# Recognition of Holo-[acyl-carrier-protein] Synthase by a Helical Minibinder

The target is holo-[acyl-carrier-protein] synthase from Enterococcus faecalis.

Target sequence: MIKGIGIDAVELSRIKPIVEKQGSFIQRVLTPNELTLFEKLSTKRQIEFLAGRFACKEAFSKAWGTGIGKVGLQDIEVLTEKTGAPYVANSPHNGKVFVSITHTETMAIAQIVLESE

Starting binder, 65 residues: GEDEDDREEIIVEIFIDLLKTLFRVLGRYGVDEEDLRKQFRGMTEEEKIEELERYAEAAQKALRR

Modelled complex:
Amino acid sequence: MIKGIGIDAVELSRIKPIVEKQGSFIQRVLTPNELTLFEKLSTKRQIEFLAGRFACKEAFSKAWGTGIGKVGLQDIEVLTEKTGAPYVANSPHNGKVFVSITHTETMAIAQIVLESE
Amino acid sequence: GEDEDDREEIIVEIFIDLLKTLFRVLGRYGVDEEDLRKQFRGMTEEEKIEELERYAEAAQKALRR
């Protein structure tokens, strides 16, 4: 049974200066494990990664229904399967969490579906 | 060019796929995908995102009641 759904999009142009200037936003959004993945990437892929993870966490908040900081960015952890597919490794949801992250040349788009236990 | 047209079609397909998930949540089946493609082709990326977000909000409200 689907309990929640959320979609969010983040402009890559918003993220690019943050990555290039190594702003504190990076560590506010990414968990330590996500940061380890991020640090190995080229600048172009870092921009896509950060934008995608941020969009995903915003989409999660919409699906969770708390949009006002009851779910922190560090409370959601999105890692990468061997296939390259993203998955939610940690979240406050006690059921299945499905994630899709894609991007165009200008946007990262994430969709979250929450299923009941 | 043809490469630009192909890229636009890929973008439109991404939005259609996301929207189909939302329609399943809303219990709407039998949607005319070609009509949706025509609508999205006429939108900027920002407009496409706004439309998708509006449908997602409607879907979330339907789940919550």

Structures and outcomes alike are computed here, not measured: modelling, not an assay, decides how each mutation is judged, and whether any of these designs really binds is unknown.

## 1. Mutation of Leu52 and Glu53

As far as binding the target goes, proline in place of Leu52 together with lysine in place of Glu53 is predicted to be detrimental. The starting design therefore remains the running best. Both residues lie on the binder's third helix. Leu52 rests against the target's Ile7, while Glu53 forms a salt bridge with the target's Lys62, although it also sits near the like-charged Asp8. The double variant has no reliably modelled placement, so its new contacts cannot be read. Proline is poorly tolerated within helices, which may account for the result, but the pair does not separate its effect from that of the charge reversal at position 53.

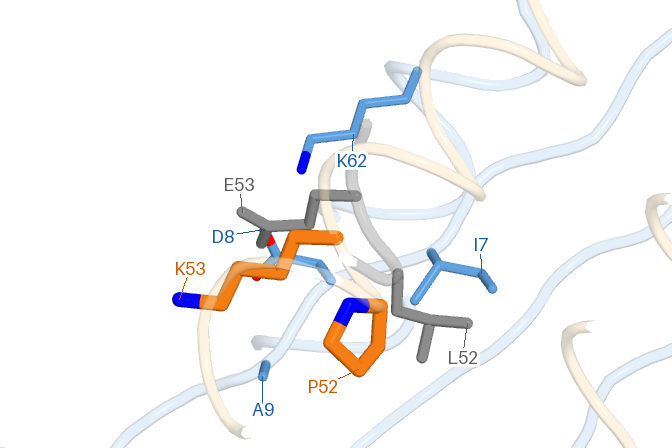
Proline in place of Leu52 and lysine in place of Glu53, laid onto the earlier design's pose, with the old side chains in gray, the new ones in orange and the target's Ile7, Asp8, Ala9 and Lys62 in blue. The close-ups each come from a single predicted structure, whose polar contacts are dashed; only those that persist from model to model count as bonds in the text.

## 2. Mutation of Leu22

Following the mutation to isoleucine in place of Leu22, the binder–target complex is predicted to show improved binding. Isoleucine is carried forward in a new running best. Position 22 is on the first helix, where leucine lies against the target's Ile5 and Ile7, two aliphatic residues on a strand. Isoleucine touches the same two residues. An aliphatic side chain plainly suits this greasy patch, but the contacts do not explain why isoleucine should do better than leucine, a side chain of the same size and similar polarity.

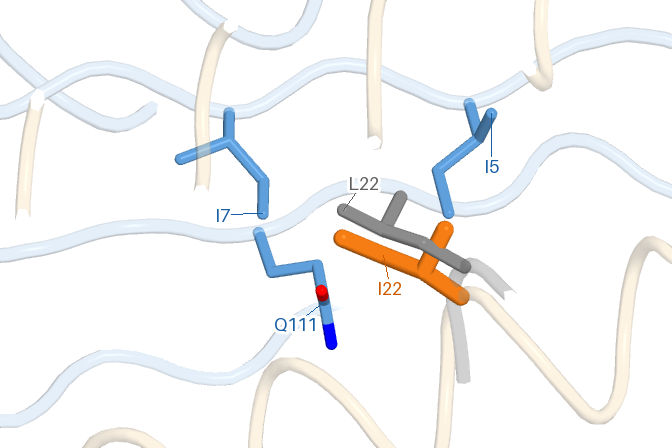
Isoleucine in place of Leu22, with the target's Ile5, Ile7 and Gln111.

## 3. Mutation of Arg54

Should lysine be introduced in place of Arg54, recognition of the target is predicted to continue essentially unaltered. The running best keeps its arginine. Residue 54 is on the third helix, and neither side chain makes a lasting contact with the target. The exchange also preserves the positive charge. With nothing at the interface gained or lost, a near-identical prediction is what one would expect.

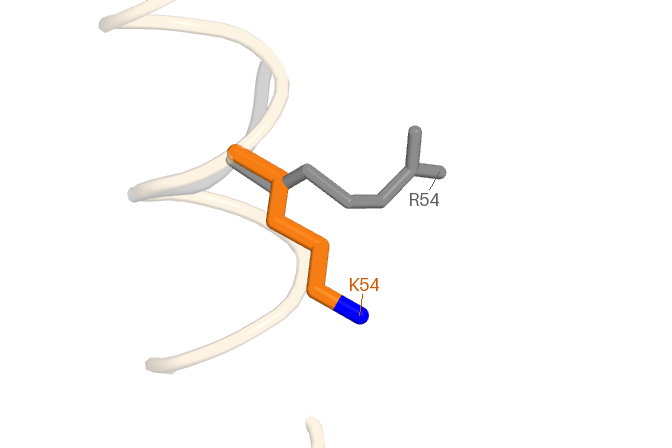
Lysine in place of Arg54, with no target residue close enough to be drawn.

## 4. Mutation of Glu45 and Leu63

As far as binding the target goes, leucine in place of Glu45 combined with methionine in place of Leu63 is predicted to be strongly detrimental. Neither is carried forward. Glu45, on the third helix, hydrogen-bonds to the target's Thr104 and Thr106 and also lies against Thr104 and Met107. Leu63, farther along the same helix, covers the target's Ile2 and Gly4. The variant's placement is too uncertain to show what replaces these contacts. Leucine cannot hydrogen-bond through its side chain, so the loss of polar recognition at the threonines is a plausible cause, though the methionine may contribute as well.

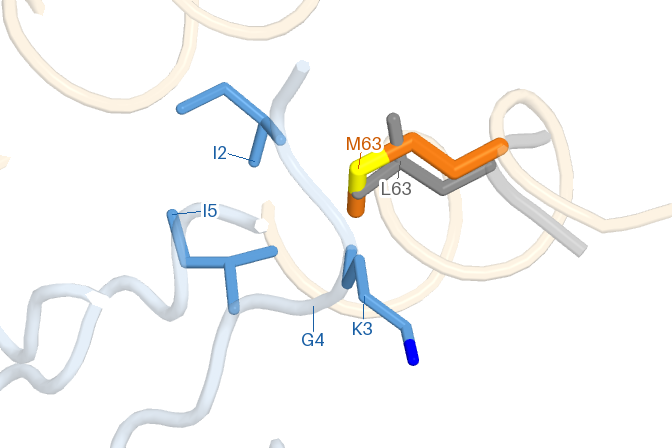
Methionine in place of Leu63, with the target's Ile2, Lys3, Gly4 and Ile5.

## 5. Mutation of Phe15, Val25 and Glu45

Following the mutations to methionine in place of Phe15, arginine in place of Val25 and isoleucine in place of Glu45, the binder–target complex is predicted to show severely impaired binding. The running best stands. Phe15 and Val25 belong to the first helix: the former meets the target's Ile109, the latter Ile2 and Ile5. Glu45, on the third helix, hydrogen-bonds to Thr104 and Thr106 of the target. No dependable pose emerges for the triple variant. Arginine would bring a charge to an aliphatic patch, and isoleucine would forfeit the hydrogen bonds of Glu45; either could be harmful, and the trial cannot apportion the damage.

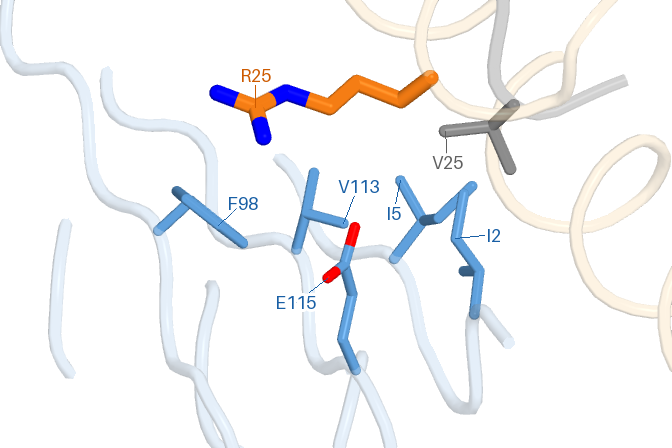
Arginine in place of Val25, with the target's Ile2, Ile5, Phe98, Val113 and Glu115.

## 6. Mutation of Ala59 and Arg64

Should valine in place of Ala59 and histidine in place of Arg64 be made together, recognition of the target is predicted to deteriorate. Both changes are set aside. Ala59, on the third helix, only grazes the target's Ile5, whereas valine presses firmly against it. Near the end of that helix, the side chain of Arg64 hydrogen-bonds to the backbone of the target's Trp64; histidine instead reaches the backbone of Lys3. Elsewhere, the binder's Val25 loses its contact with Ile5 and its Leu63 loses Ile2. The bulkier valine may disturb this close-fitting region, but the histidine could equally be involved.

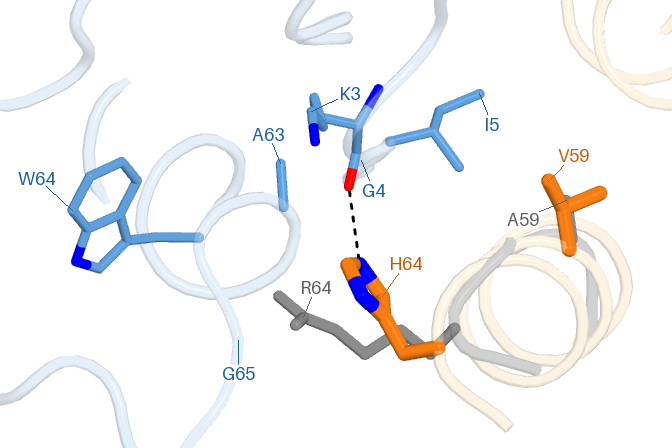
Valine in place of Ala59 and histidine in place of Arg64, with the target's Lys3, Gly4, Ile5, Ala63, Trp64 and Gly65.

## 7. Mutation of Ile49 and Ala59

As far as binding the target goes, methionine in place of Ile49 with tryptophan in place of Ala59 is predicted to be detrimental. The running best is unchanged. Ile49, on the third helix, lies against the target's Ala9 and Ile109. Methionine keeps both and adds Ile7 and Asp8, yet these extra contacts bring no predicted gain. Tryptophan, despite its size, touches Ile5 as lightly as alanine does. Meanwhile, the binder's Val25 loses Ile5 and its Gln60 loses its packing against Ala63. The large aromatic ring may be crowding its neighbors, although the two mutations are not tested apart.

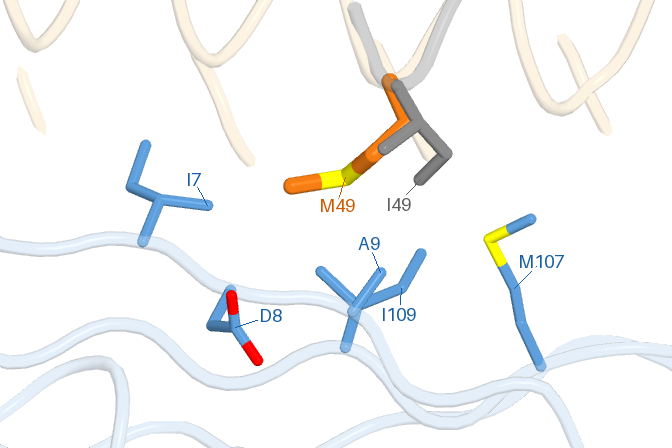
Methionine in place of Ile49, with the target's Ile7, Asp8, Ala9, Met107 and Ile109.

## 8. Mutation of Glu45, Gln60 and Leu63

Following the mutations to serine in place of Glu45, glutamate in place of Gln60 and methionine in place of Leu63, the binder–target complex is predicted to show severely impaired binding. None of the three is retained. All lie on the third helix. Glu45 hydrogen-bonds to the target's Thr104 and Thr106; the side chain of Gln60 hydrogen-bonds to the backbone of Ile5, Lys62 and Ala63; Leu63 covers Ile2 and Gly4. The variant yields no trustworthy placement. Serine is polar but much shorter than glutamate and uncharged, so it may fail to replace the contacts of Glu45, but the other two mutations cannot be excluded as causes.

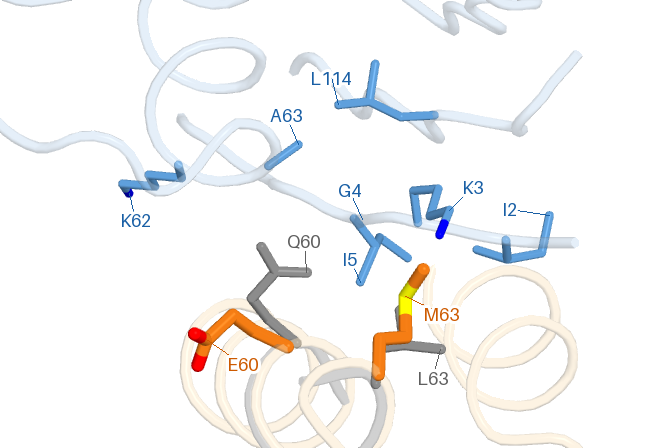
Glutamate in place of Gln60 and methionine in place of Leu63, laid onto the earlier design's pose, with the target's Ile2, Lys3, Gly4, Ile5, Lys62, Ala63 and Leu114.

## 9. Mutation of Asp17 and Ile49

Should arginine in place of Asp17 and valine in place of Ile49 be made together, recognition of the target is predicted to improve. Both enter the new running best. Residue 17, on the first helix, has no lasting contact with the target either before or after the change. On the third helix, Ile49 meets the target's Ala9 and Ile109; valine retains Ala9 and meets Met107 instead of Ile109. The smaller aliphatic side chain evidently still fits this nonpolar surface in the model. Which of the two mutations drives the gain remains open.

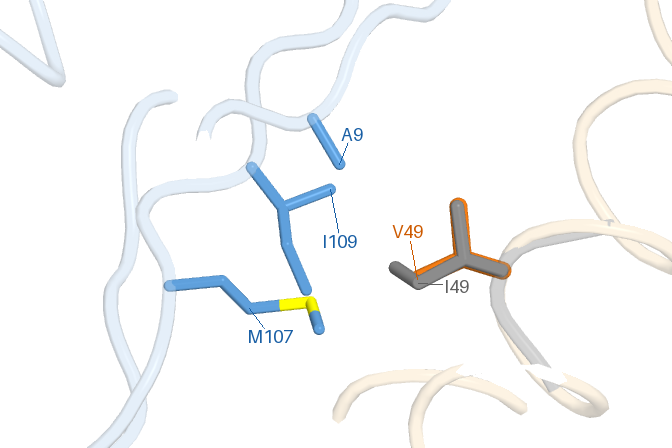
Valine in place of Ile49, with the target's Ala9, Met107 and Ile109.

## 10. Mutation of Leu52

As far as binding the target goes, aspartate in place of Leu52 is predicted to be strongly detrimental. Leucine stays in the running best. From the third helix, Leu52 packs against the target's Ile7; aspartate scarcely reaches it. The binder's Ile11 also loses Thr104, and its Ile22 loses Ile7. This is a single mutation, so the predicted damage belongs to it alone. The likely reason is that a charged side chain is a poor partner for an aliphatic one.

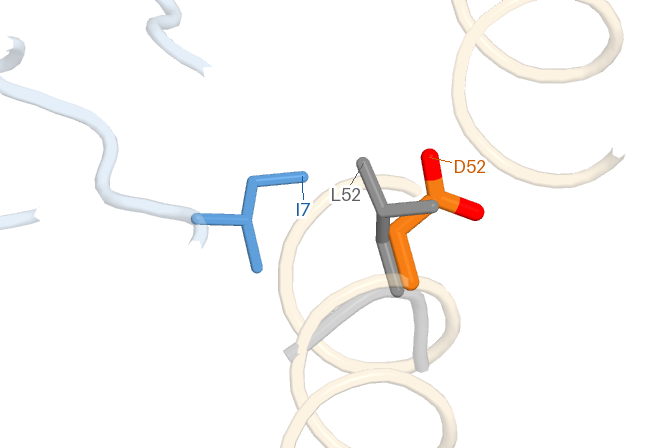
Aspartate in place of Leu52, with the target's Ile7.

## 11. Mutation of Ile10, Glu13 and Glu51

Following the mutations to arginine in place of Ile10, threonine in place of Glu13 and threonine in place of Glu51, the binder–target complex is predicted to show improved binding. All three are carried forward into a new running best. Residues 10 and 13 are on the first helix and residue 51 is on the third. None has a steady contact with the target, before or after mutation. The contacts therefore do not explain the gain, nor can it be assigned to any one of the three.

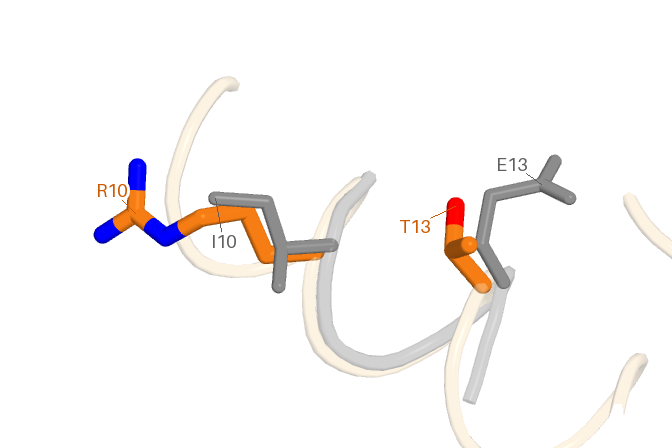
Arginine in place of Ile10 and threonine in place of Glu13, with no target residue close enough to be drawn.

## 12. Mutation of Glu53 and Gln60

Should lysine in place of Glu53 and asparagine in place of Gln60 be made together, recognition of the target is predicted to improve. Both join the new running best. On the third helix, Glu53 pairs with the target's Lys62 but sits near Asp8. Lysine reverses the arrangement: it forms a salt bridge with Asp8, lies against Ile7 and now has Lys62 as its like-charged neighbor. The side chain of Gln60 hydrogen-bonds to the backbone of Ile5, Lys62 and Ala63; that of asparagine keeps only the bond to Ile5 while also packing on that residue. The binder's Val25 gives up Ile5. The new salt bridge may help, but the pair does not isolate it.

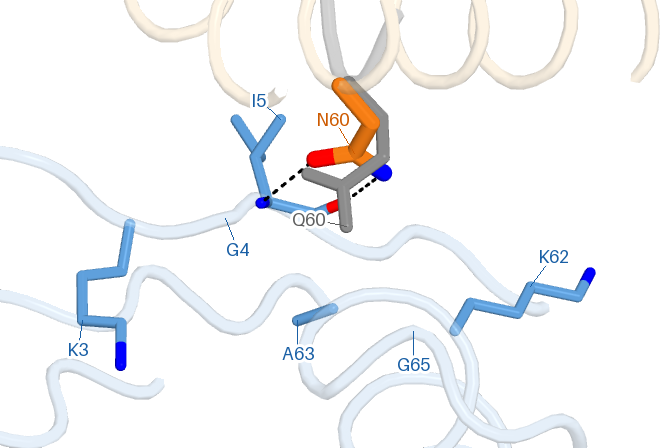
Asparagine in place of Gln60, with the target's Lys3, Gly4, Ile5, Lys62, Ala63 and Gly65.

## 13. Mutation of Glu45 and Ala59

As far as binding the target goes, tyrosine in place of Glu45 with valine in place of Ala59 is predicted to be strongly detrimental. The running best is kept. Tyrosine abandons the hydrogen bonds to the target's Thr104 and Thr106 and settles against Met107. Valine again packs on Ile5, which alanine only grazes. The binder's Arg17 gains a hydrogen bond to Thr102, but its Lys53 loses Ile7 and its Arg64 loses the backbone of Ala63. Loss of the glutamate's polar contacts is a reasonable suspect, though valine is present too.

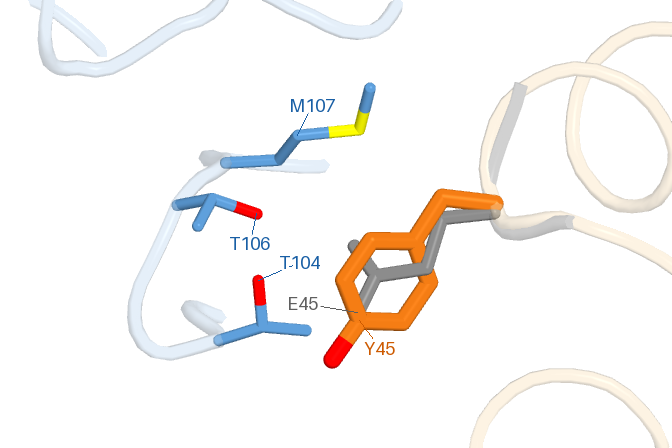
Tyrosine in place of Glu45, with the target's Thr104, Thr106 and Met107.

## 14. Mutation of Val25

Following the mutation to isoleucine in place of Val25, the binder–target complex is predicted to show essentially unchanged binding. Valine remains in the running best. On the first helix, valine rests against the target's Ile2; the larger isoleucine reaches Ile2, Ile5 and Val113. Both side chains are aliphatic and both suit this nonpolar patch, yet the additional contacts yield no clear predicted advantage.

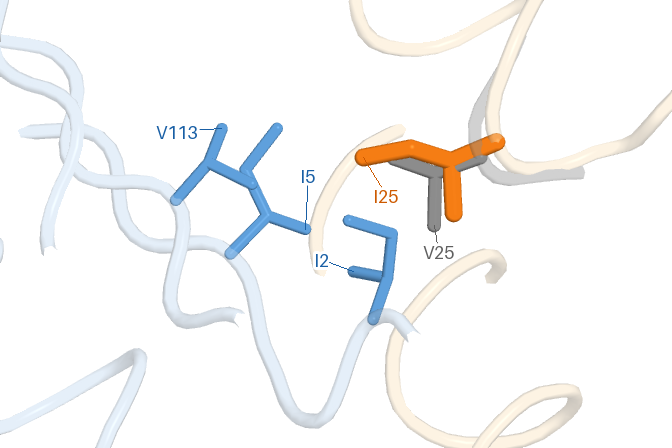
Isoleucine in place of Val25, with the target's Ile2, Ile5 and Val113.

## 15. Mutation of Glu45

Should tyrosine be introduced in place of Glu45 alone, recognition of the target is predicted to deteriorate sharply. Glutamate is retained. Without any accompanying change, tyrosine loses the hydrogen bonds to the target's Thr104 and Thr106 and merely skims Thr106 and Met107. The binder's Lys53 also loses its packing on Ile7. Here the harm can be ascribed to position 45 itself, probably because the aromatic side chain does not replace the polar contacts of glutamate.

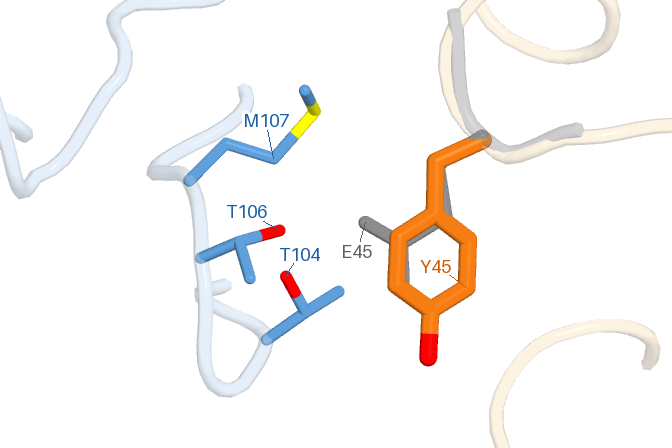
Tyrosine alone in place of Glu45, with the target's Thr104, Thr106 and Met107.

## 16. Mutation of Phe15 and Asn60

As far as binding the target goes, isoleucine in place of Phe15 with phenylalanine in place of Asn60 is predicted to be strongly detrimental. Neither is carried forward. Phe15 meets the target's Ile109 from the first helix; isoleucine finds no steady partner. On the third helix, phenylalanine loses the hydrogen bond to the backbone of Ile5 and packs instead on Gly4, Ala63 and Gly65. The binder's Arg10 gains a salt bridge with Glu105, but its Glu45 loses its contacts with Thr104 and its Val49 loses Ala9. The smaller side chain at position 15 and the nonpolar one at position 60 may both contribute.

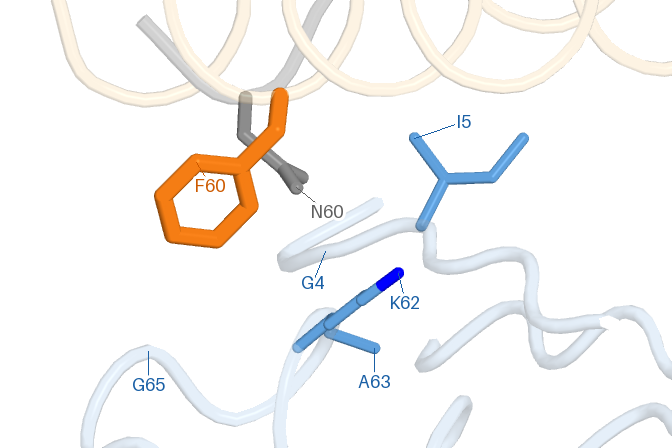
Phenylalanine in place of Asn60, with the target's Gly4, Ile5, Lys62, Ala63 and Gly65.

## The overall best design

The best design is the one that emerges from trial 12. It is predicted to bind far better than the starting binder.

Final binder sequence: GEDEDDREERIVTIFIRLLKTIFRVLGRYGVDEEDLRKQFRGMTEEEKVETLKRYAEAANKALRR

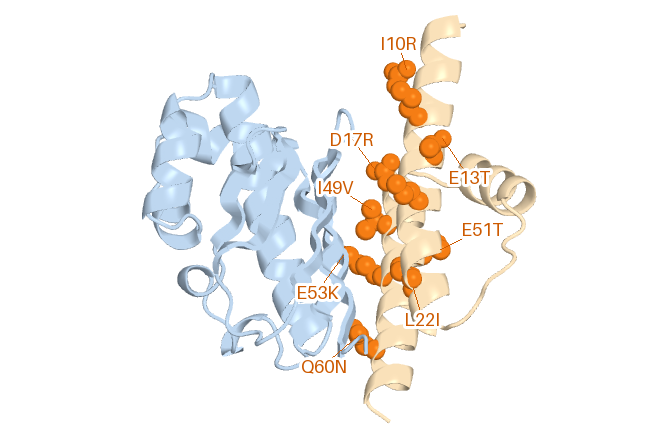
The whole final complex, with the target in pale blue, the binder in pale orange and the side chains that differ from the start shown as orange spheres.

## What this target wants from a binder

The predictions favor an aliphatic core facing the target's strands. Leu52 should remain nonpolar against Ile7: aspartate alone is sharply unfavorable there, and proline fails in company with another change. Position 22 favors isoleucine over leucine against Ile5 and Ile7. Position 25 accepts valine or isoleucine about equally, while arginine appears only in a failing triple. Valine at position 49 belongs to a favorable pair and methionine to an unfavorable one, so the preference for valine is tentative. Phe15 is best kept against Ile109, and Leu63 against Ile2 and Gly4, although their replacements were never tested alone.

The clearest polar requirement is Glu45, which serves Thr104 and Thr106. Tyrosine alone is strongly disfavored there, and leucine, isoleucine and serine all occur in failing combinations. Near Asp8, lysine at position 53 is attractive for its salt bridge, but its benefit is seen only alongside asparagine at position 60. That asparagine keeps a hydrogen bond to the backbone of Ile5; glutamate and phenylalanine at the same position appear only in unfavorable sets.

Small Ala59 and the hydrogen-bonding Arg64 are prudent to keep, since their replacements occur only in losing combinations. Away from direct contact, arginine at positions 10 and 17 and threonine at 13 and 51 accompany predicted gains that the contacts do not explain. Above all, the predictions warn against placing charge on the aliphatic patch or giving up the polar contacts at the threonines, and they show that additional contacts alone do not guarantee a better binder.